# Replacements in a minibinder against EthD

The target is ethyl tert-butyl ether degradation protein EthD, from Sphingomonadales.

Target sequence: MAKLIVYYPRHEGHKFDRDYYKGTHMDVVNDAWGPHGLTGADVSWPYDDSQPFACLVALNFGSQDEIDAALGSPGTPGVLADVARFTDIEPAIYRTA

Starting binder: MTEEEFAEAFEKNFRKALRFYLEMIRHRIGSEEELEEAIEEFEEHFKEAFRERFEGEFEEEEG

Folding the sequences together gives this model.
Amino acid sequence: MAKLIVYYPRHEGHKFDRDYYKGTHMDVVNDAWGPHGLTGADVSWPYDDSQPFACLVALNFGSQDEIDAALGSPGTPGVLADVARFTDIEPAIYRTA
Amino acid sequence: MTEEEFAEAFEKNFRKALRFYLEMIRHRIGSEEELEEAIEEFEEHFKEAFRERFEGEFEEEEG
């Protein structure tokens, strides 16, 4: 089991459309990476305004090889292009073992 | 949205997306030539996807 953690560090005045993220953006993600072993997405919202991230998602894959295949796939540019539709925050990555 | 506004949005979002992409693939790239090819391919696909979401998709729906 392997996880790709994507998180969105908040900044003053940032925008983050939660409904779009949970709906349309997740559809884009599943379409792009589902063929490469993505099995689920665990979205976490901040407990309060003192937390460092506006959103954190754990994307579950079967292996590190599947993460590599997904990230290198032709669907990845589309996932990243969709980010502008819900946030002005630059996403960051924490790749787990 | 004006052409200038679109170009500015594209540049900002492409730079962010490219940084994210490179952080993920750099370890698997063995040469500068391979890196340049990966960036060109990424940019091509990103442009198509970004245009579809902001310009091309609207033209198809509203034109």

Every structure and outcome described here comes from a computed prediction of the complex, with nothing measured.

## F42Y/F50V/R53Y

What does F42Y/F50V/R53Y do to the starting design?

The modelled interface deteriorates sharply, and the start remains the running best. In the binder's second helix, F42 originally rests on target P77 and L80, F50 covers target A81, and R53 forms a salt bridge with target D82. Tyrosine cannot supply that positive charge, but the candidate has no reliable placement, so the harm cannot be traced to one replacement.

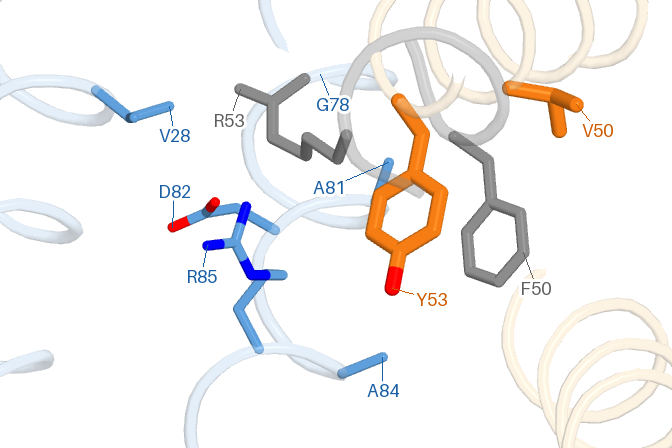
R53Y and F50V, laid onto the earlier pose, are shown with old side chains gray, new ones orange and target G78, A81, D82, A84 and R85 blue. Only one of the repeated predictions is pictured each time, with dashes for its possible hydrogen bonds; the text counts only contacts that most of the models share.

## N13F/M24F/F42Y

How does N13F/M24F/F42Y fare?

It comes out far behind in the prediction and is dropped. Beforehand, binder N13 meets target A84, and the flexible binder M24 fits against target L71 and I93. Rigid rings there, or a hydroxyl at position 42, may be hard to accommodate, though the pose is too uncertain to tell.

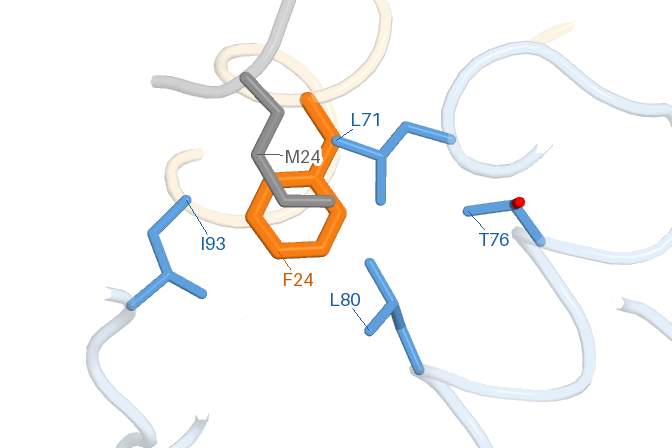
M24F is shown with target L71, T76, L80 and I93.

## A9F

What happens with A9F, in the first helix?

Predicted binding is stronger, and A9F joins the running best. The binder's alanine makes no lasting contact, whereas phenylalanine reaches target A84. This replacement comes alone and so earns the credit, probably because its ring covers a nonpolar spot that alanine is too short to reach.

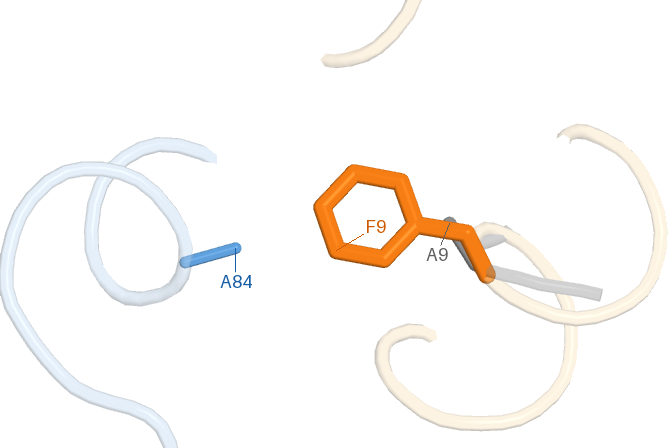
A9F appears beside target A84.

## N13V/F20M/A49L

Where does N13V/F20M/A49L leave the design?

It falls far behind the running best in the prediction. Binder V13 and L49 settle against target A84 and G78, respectively. Binder M20 keeps target L80 and P91 but gives up V6 and I93. Elsewhere, binder K16 loses its hydrogen bond to the target's D88 backbone, and binder F46 leaves target L80. The added packing apparently cannot make up for these shifts.

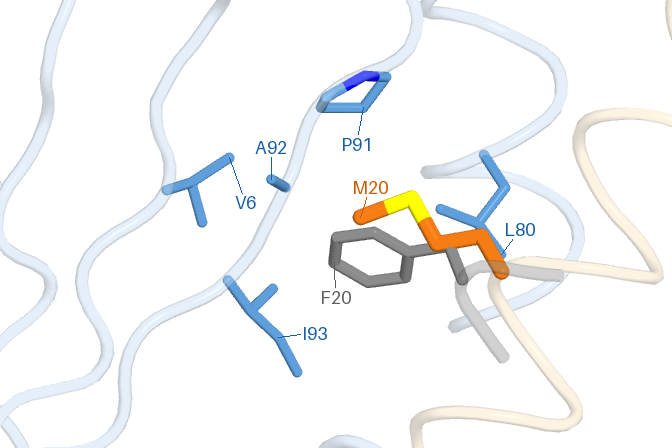
F20M is drawn among target V6, L80, P91, A92 and I93.

## N13F/F42Y/F50Y

What is the effect of N13F/F42Y/F50Y?

Predicted binding is much weaker, so none of these is kept. Binder N13 only grazes target A84 in the running best, while binder F42 and F50 lie on the target's nonpolar P77, L80 and A81. Burying tyrosine hydroxyls there without partners could be costly, but no dependable pose emerges to confirm it.

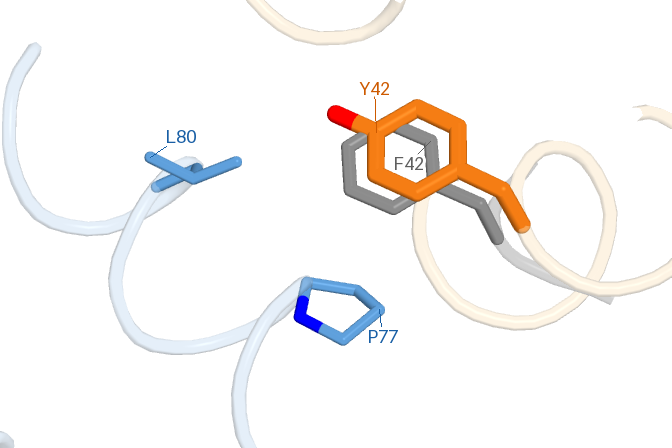
F42Y is shown with target P77 and L80.

## F9Y/Y21N/A49E

How does the prediction respond to F9Y/Y21N/A49E?

The modelled interface deteriorates, and the running best stands. With a hydroxyl added, the binder's ring at position 9 merely brushes target A84, which plausibly undoes the earlier gain. Binder N21, like the tyrosine before it, hardly engages target L71, T76 and L80. Binder E49 reaches target G78, though glycine offers its charge no counterpart.

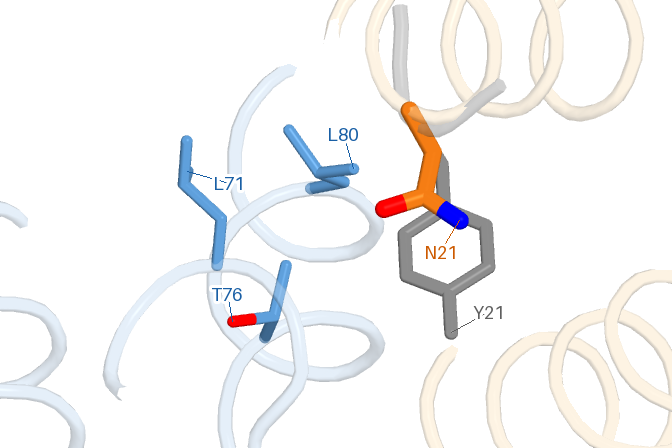
Y21N appears with target L71, T76 and L80.

## I25V

What comes of I25V?

Predicted binding is about the same, and the replacement is not adopted. Binder I25 skims target L71 and G72, while the smaller valine sits against L71, and binder R53 gains contact with target R85. Both isoleucine and valine are branched and nonpolar, which may explain why they serve equally well.

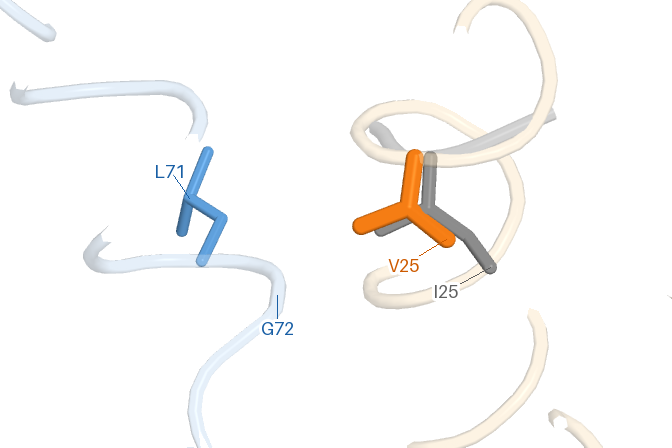
I25V is drawn beside target L71 and G72.

## H45A

How does H45A compare with the running best?

It comes out roughly level in the prediction, so histidine stays. Either side chain, projecting from the binder's second helix, touches target P77. The imidazole ring therefore seems to add little beyond what a methyl group provides.

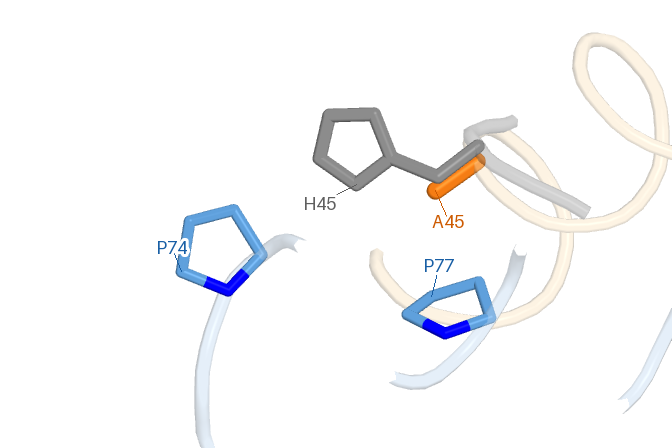
H45A is shown with target P74 and P77.

## R28L/F42L/F50Q

What follows from R28L/F42L/F50Q?

The modelled interface deteriorates greatly, and the candidate is discarded. In the binder's loop, L28 still meets target D68 but cannot complement its negative charge. Binder L42 holds target P77 without reaching L80, and the polar binder Q50 scarcely meets target A81. Binder F9, F46 and R53 also lose packing, suggesting a poorer fit along target L80 to A84 despite new contacts from the first helix.

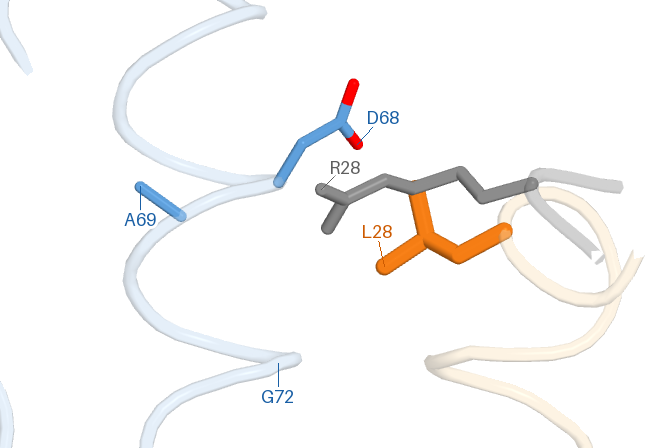
R28L appears with target D68, A69 and G72.

## H27W/R28W/F46Y

What does H27W/R28W/F46Y change?

Predicted binding becomes far weaker, leaving the running best as it is. Binder W27 loses the histidine's faint contact with target D68 and R95, while binder W28 spreads over target D68 and G72 without a positive charge. Binder Y46 keeps target A81 but trades L80 for A84. Binder F9, A17 and F50 all lose contacts, so the bulkier rings may shift how the helices sit.

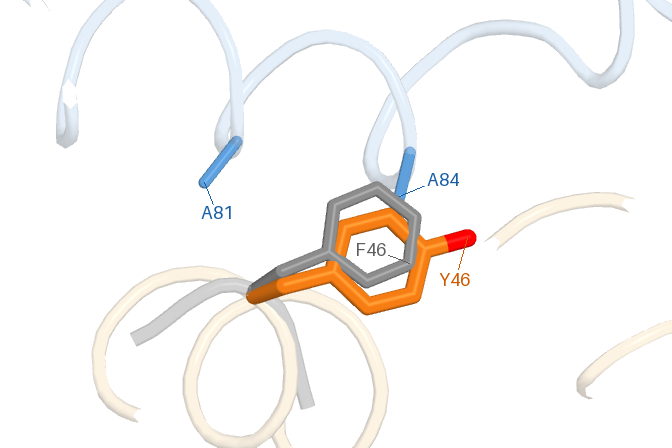
F46Y is shown near target A81 and A84, with the old binder laid onto the new pose.

## K16R/F42E/A49I

How does K16R/F42E/A49I turn out?

This candidate finishes far behind in the prediction and is set aside. In the running best, binder K16 hydrogen-bonds to the target's D88 backbone and lies along E90, while binder A49 is peripheral. The new contacts cannot be trusted. A charged binder E42 facing target P77 and L80 is a likely liability, although the other replacements may contribute.

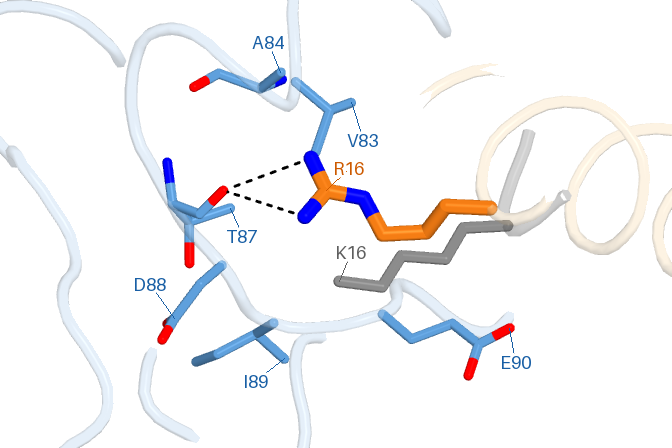
K16R is drawn with target V83, A84, T87, D88, I89 and E90.

## N13Y/F20Y/R53W

What is the result of N13Y/F20Y/R53W?

The modelled interface deteriorates severely, and nothing carries forward. Binder Y13 rests on target A84, and binder Y20 gains a hydrogen bond to the target's P91 backbone while leaving V6 and I93. Binder W53 lies against target A84 and R85 but forfeits the salt bridge to D82. The links from binder K16 to target D88 and from binder R19 to target E90 also break. These polar losses probably outweigh the gains.

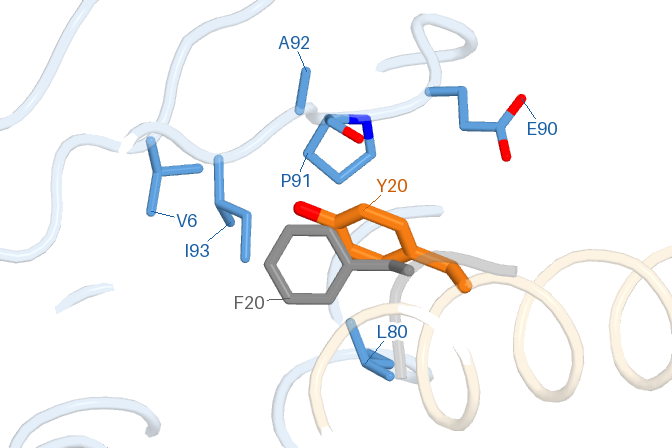
F20Y appears among target V6, L80, E90, P91, A92 and I93.

## A17V/R19Q/Y21F

How does the binder do with A17V/R19Q/Y21F?

Its predicted binding is much weaker, so the running best holds. Binder V17 touches target L80 as alanine does, and position 21 stays marginal, near target L71. The clearest difference is that neutral binder Q19 loses the arginine's salt bridge to target E90. That is a plausible cause, though crowding by valine cannot be excluded.

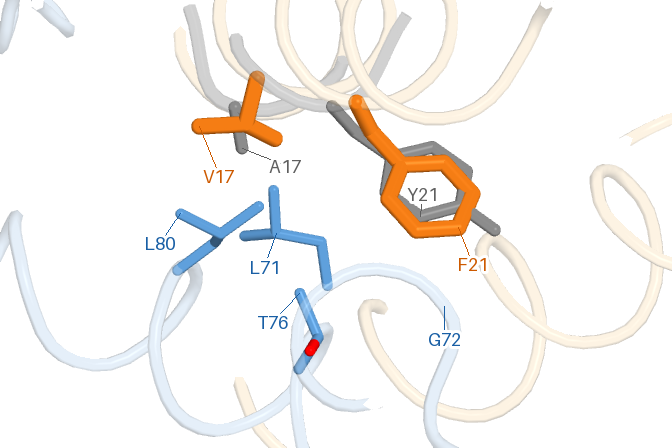
Y21F and A17V are shown with target L71, G72, T76 and L80.

## N13Q/F20L/E43A

What happens with N13Q/F20L/E43A?

The candidate comes out ahead in the prediction, and all three replacements enter the running best. Binder Q13, longer than asparagine, rests properly on target A84. Binder L20 keeps target P91 and I93 while releasing V6 and L80, and position 43 stays off the interface. Binder E23 picks up target I93 and binder H45 picks up target P74, while binder F46 leaves target L80.

Unlike the M20 and Y20 candidates, this one preserves both position 20's contact with target I93 and binder K16's hydrogen bond. That may be the difference, but no replacement is tested alone.

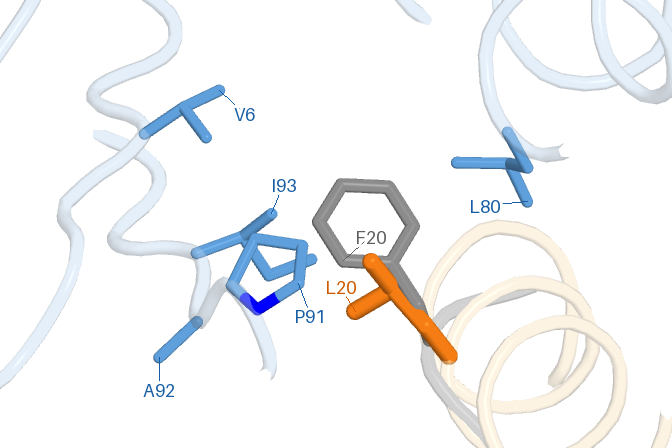
F20L is drawn among target V6, L80, P91, A92 and I93.

## R19T/F42V/F50A

Where does R19T/F42V/F50A land?

It lands far behind in the prediction and is not retained. All three binder side chains shrink: R19, which pairs with target E90; F42, which covers target P77 and L80; and F50, which meets target A81. Lost charge and nonpolar surface are reasonable suspects, although the binder cannot be placed with any certainty.

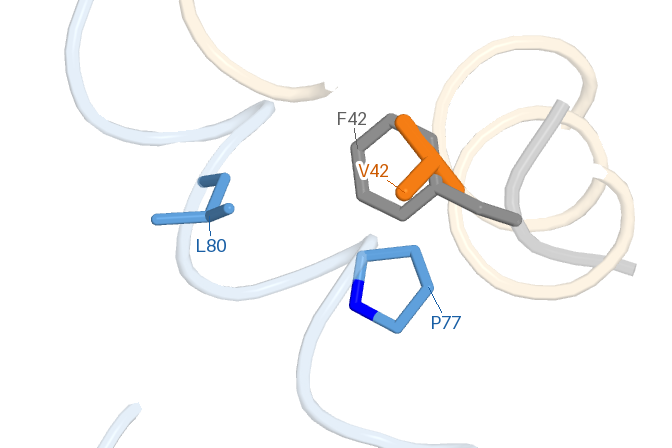
F42V, laid onto the earlier pose, appears with target P77 and L80.

## E8R

What does the charge reversal E8R do?

The modelled interface is essentially unchanged, and E8 stays. Neither glutamate nor arginine at this position in the binder's first helix makes steady contact with the target, so its charge appears to matter little.

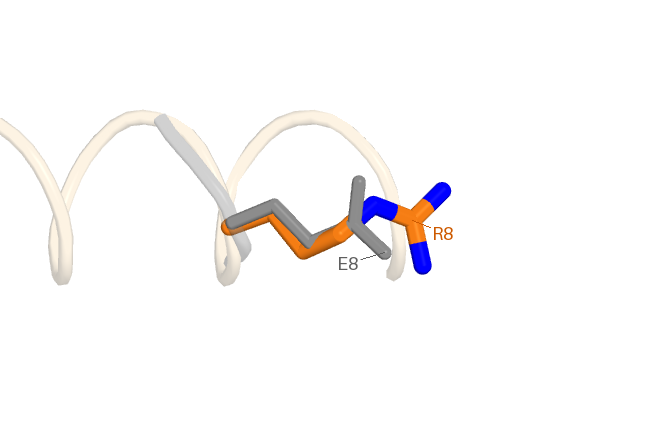
E8R is shown with no target residue near enough to draw.

## E11R/I25V/R51F

How does E11R/I25V/R51F fare?

The modelled interface improves, and the candidate becomes the running best. Binder V25 again settles on target L71, while binder H45 loses target P74. Binder positions 11 and 51 have no steady target contact before or after. Since I25V alone makes little difference in an earlier background, the contacts do not explain this gain.

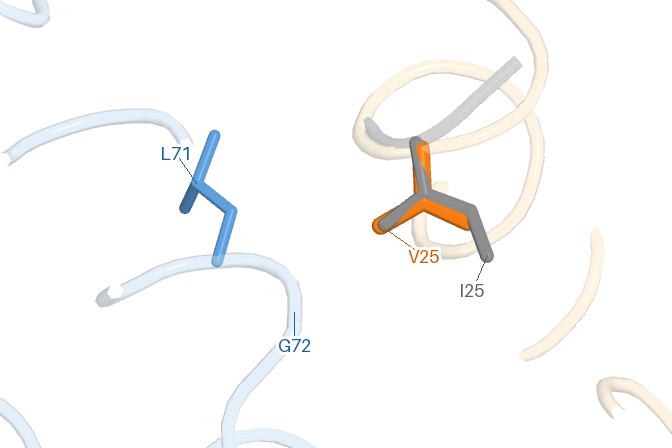
I25V appears beside target L71 and G72.

## The design with A9F/E11R/N13Q/F20L/I25V/E43A/R51F

This combination is the overall best, with a confidently modelled interface and predicted binding far stronger than at the start.

Final binder: MTEEEFAEFFRKQFRKALRLYLEMVRHRIGSEEELEEAIEEFAEHFKEAFFERFEGEFEEEEG

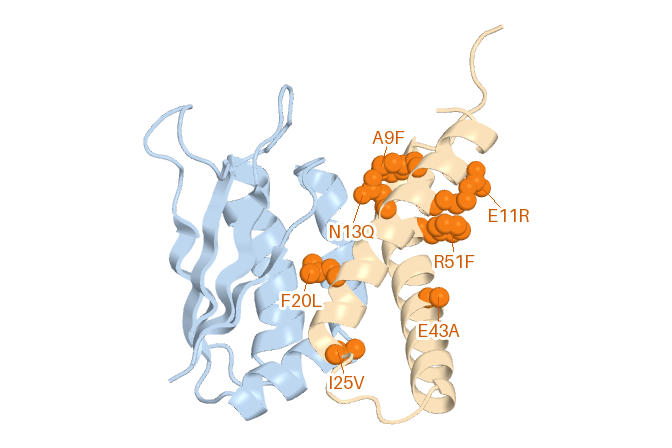
The whole final complex is shown with the target pale blue, the binder pale orange and side chains that differ from the start as orange spheres.

What does EthD want from a binder?

The predictions favor a nonpolar face bordered by matching charges. On the binder's first helix, phenylalanine at position 9, against target A84, is the only gain shown in isolation. Binder Q13 shares that spot, the small A17 meets target L80, and L20, M24 and V25 together cover target P91, I93 and L71. On the second helix, binder F42, F46 and F54 lay their rings along target P77, L80, A81, A84 and R85.

Around this face, the favored design keeps positive side chains: binder K16 for the target's D88 backbone, and binder R19, R28 and R53 for salt bridges with target E90, D68 and D82, respectively. Binder E57 supplies a negative partner for target R85. Binder positions 8 and 45 tolerate the replacements tried.

The predictions argue against removing those arginines, adding hydroxyls to the interface phenylalanines, or replacing binder F42 or F50. Every candidate that does so comes out behind, although each carries several replacements, so the cost of any single one remains an inference.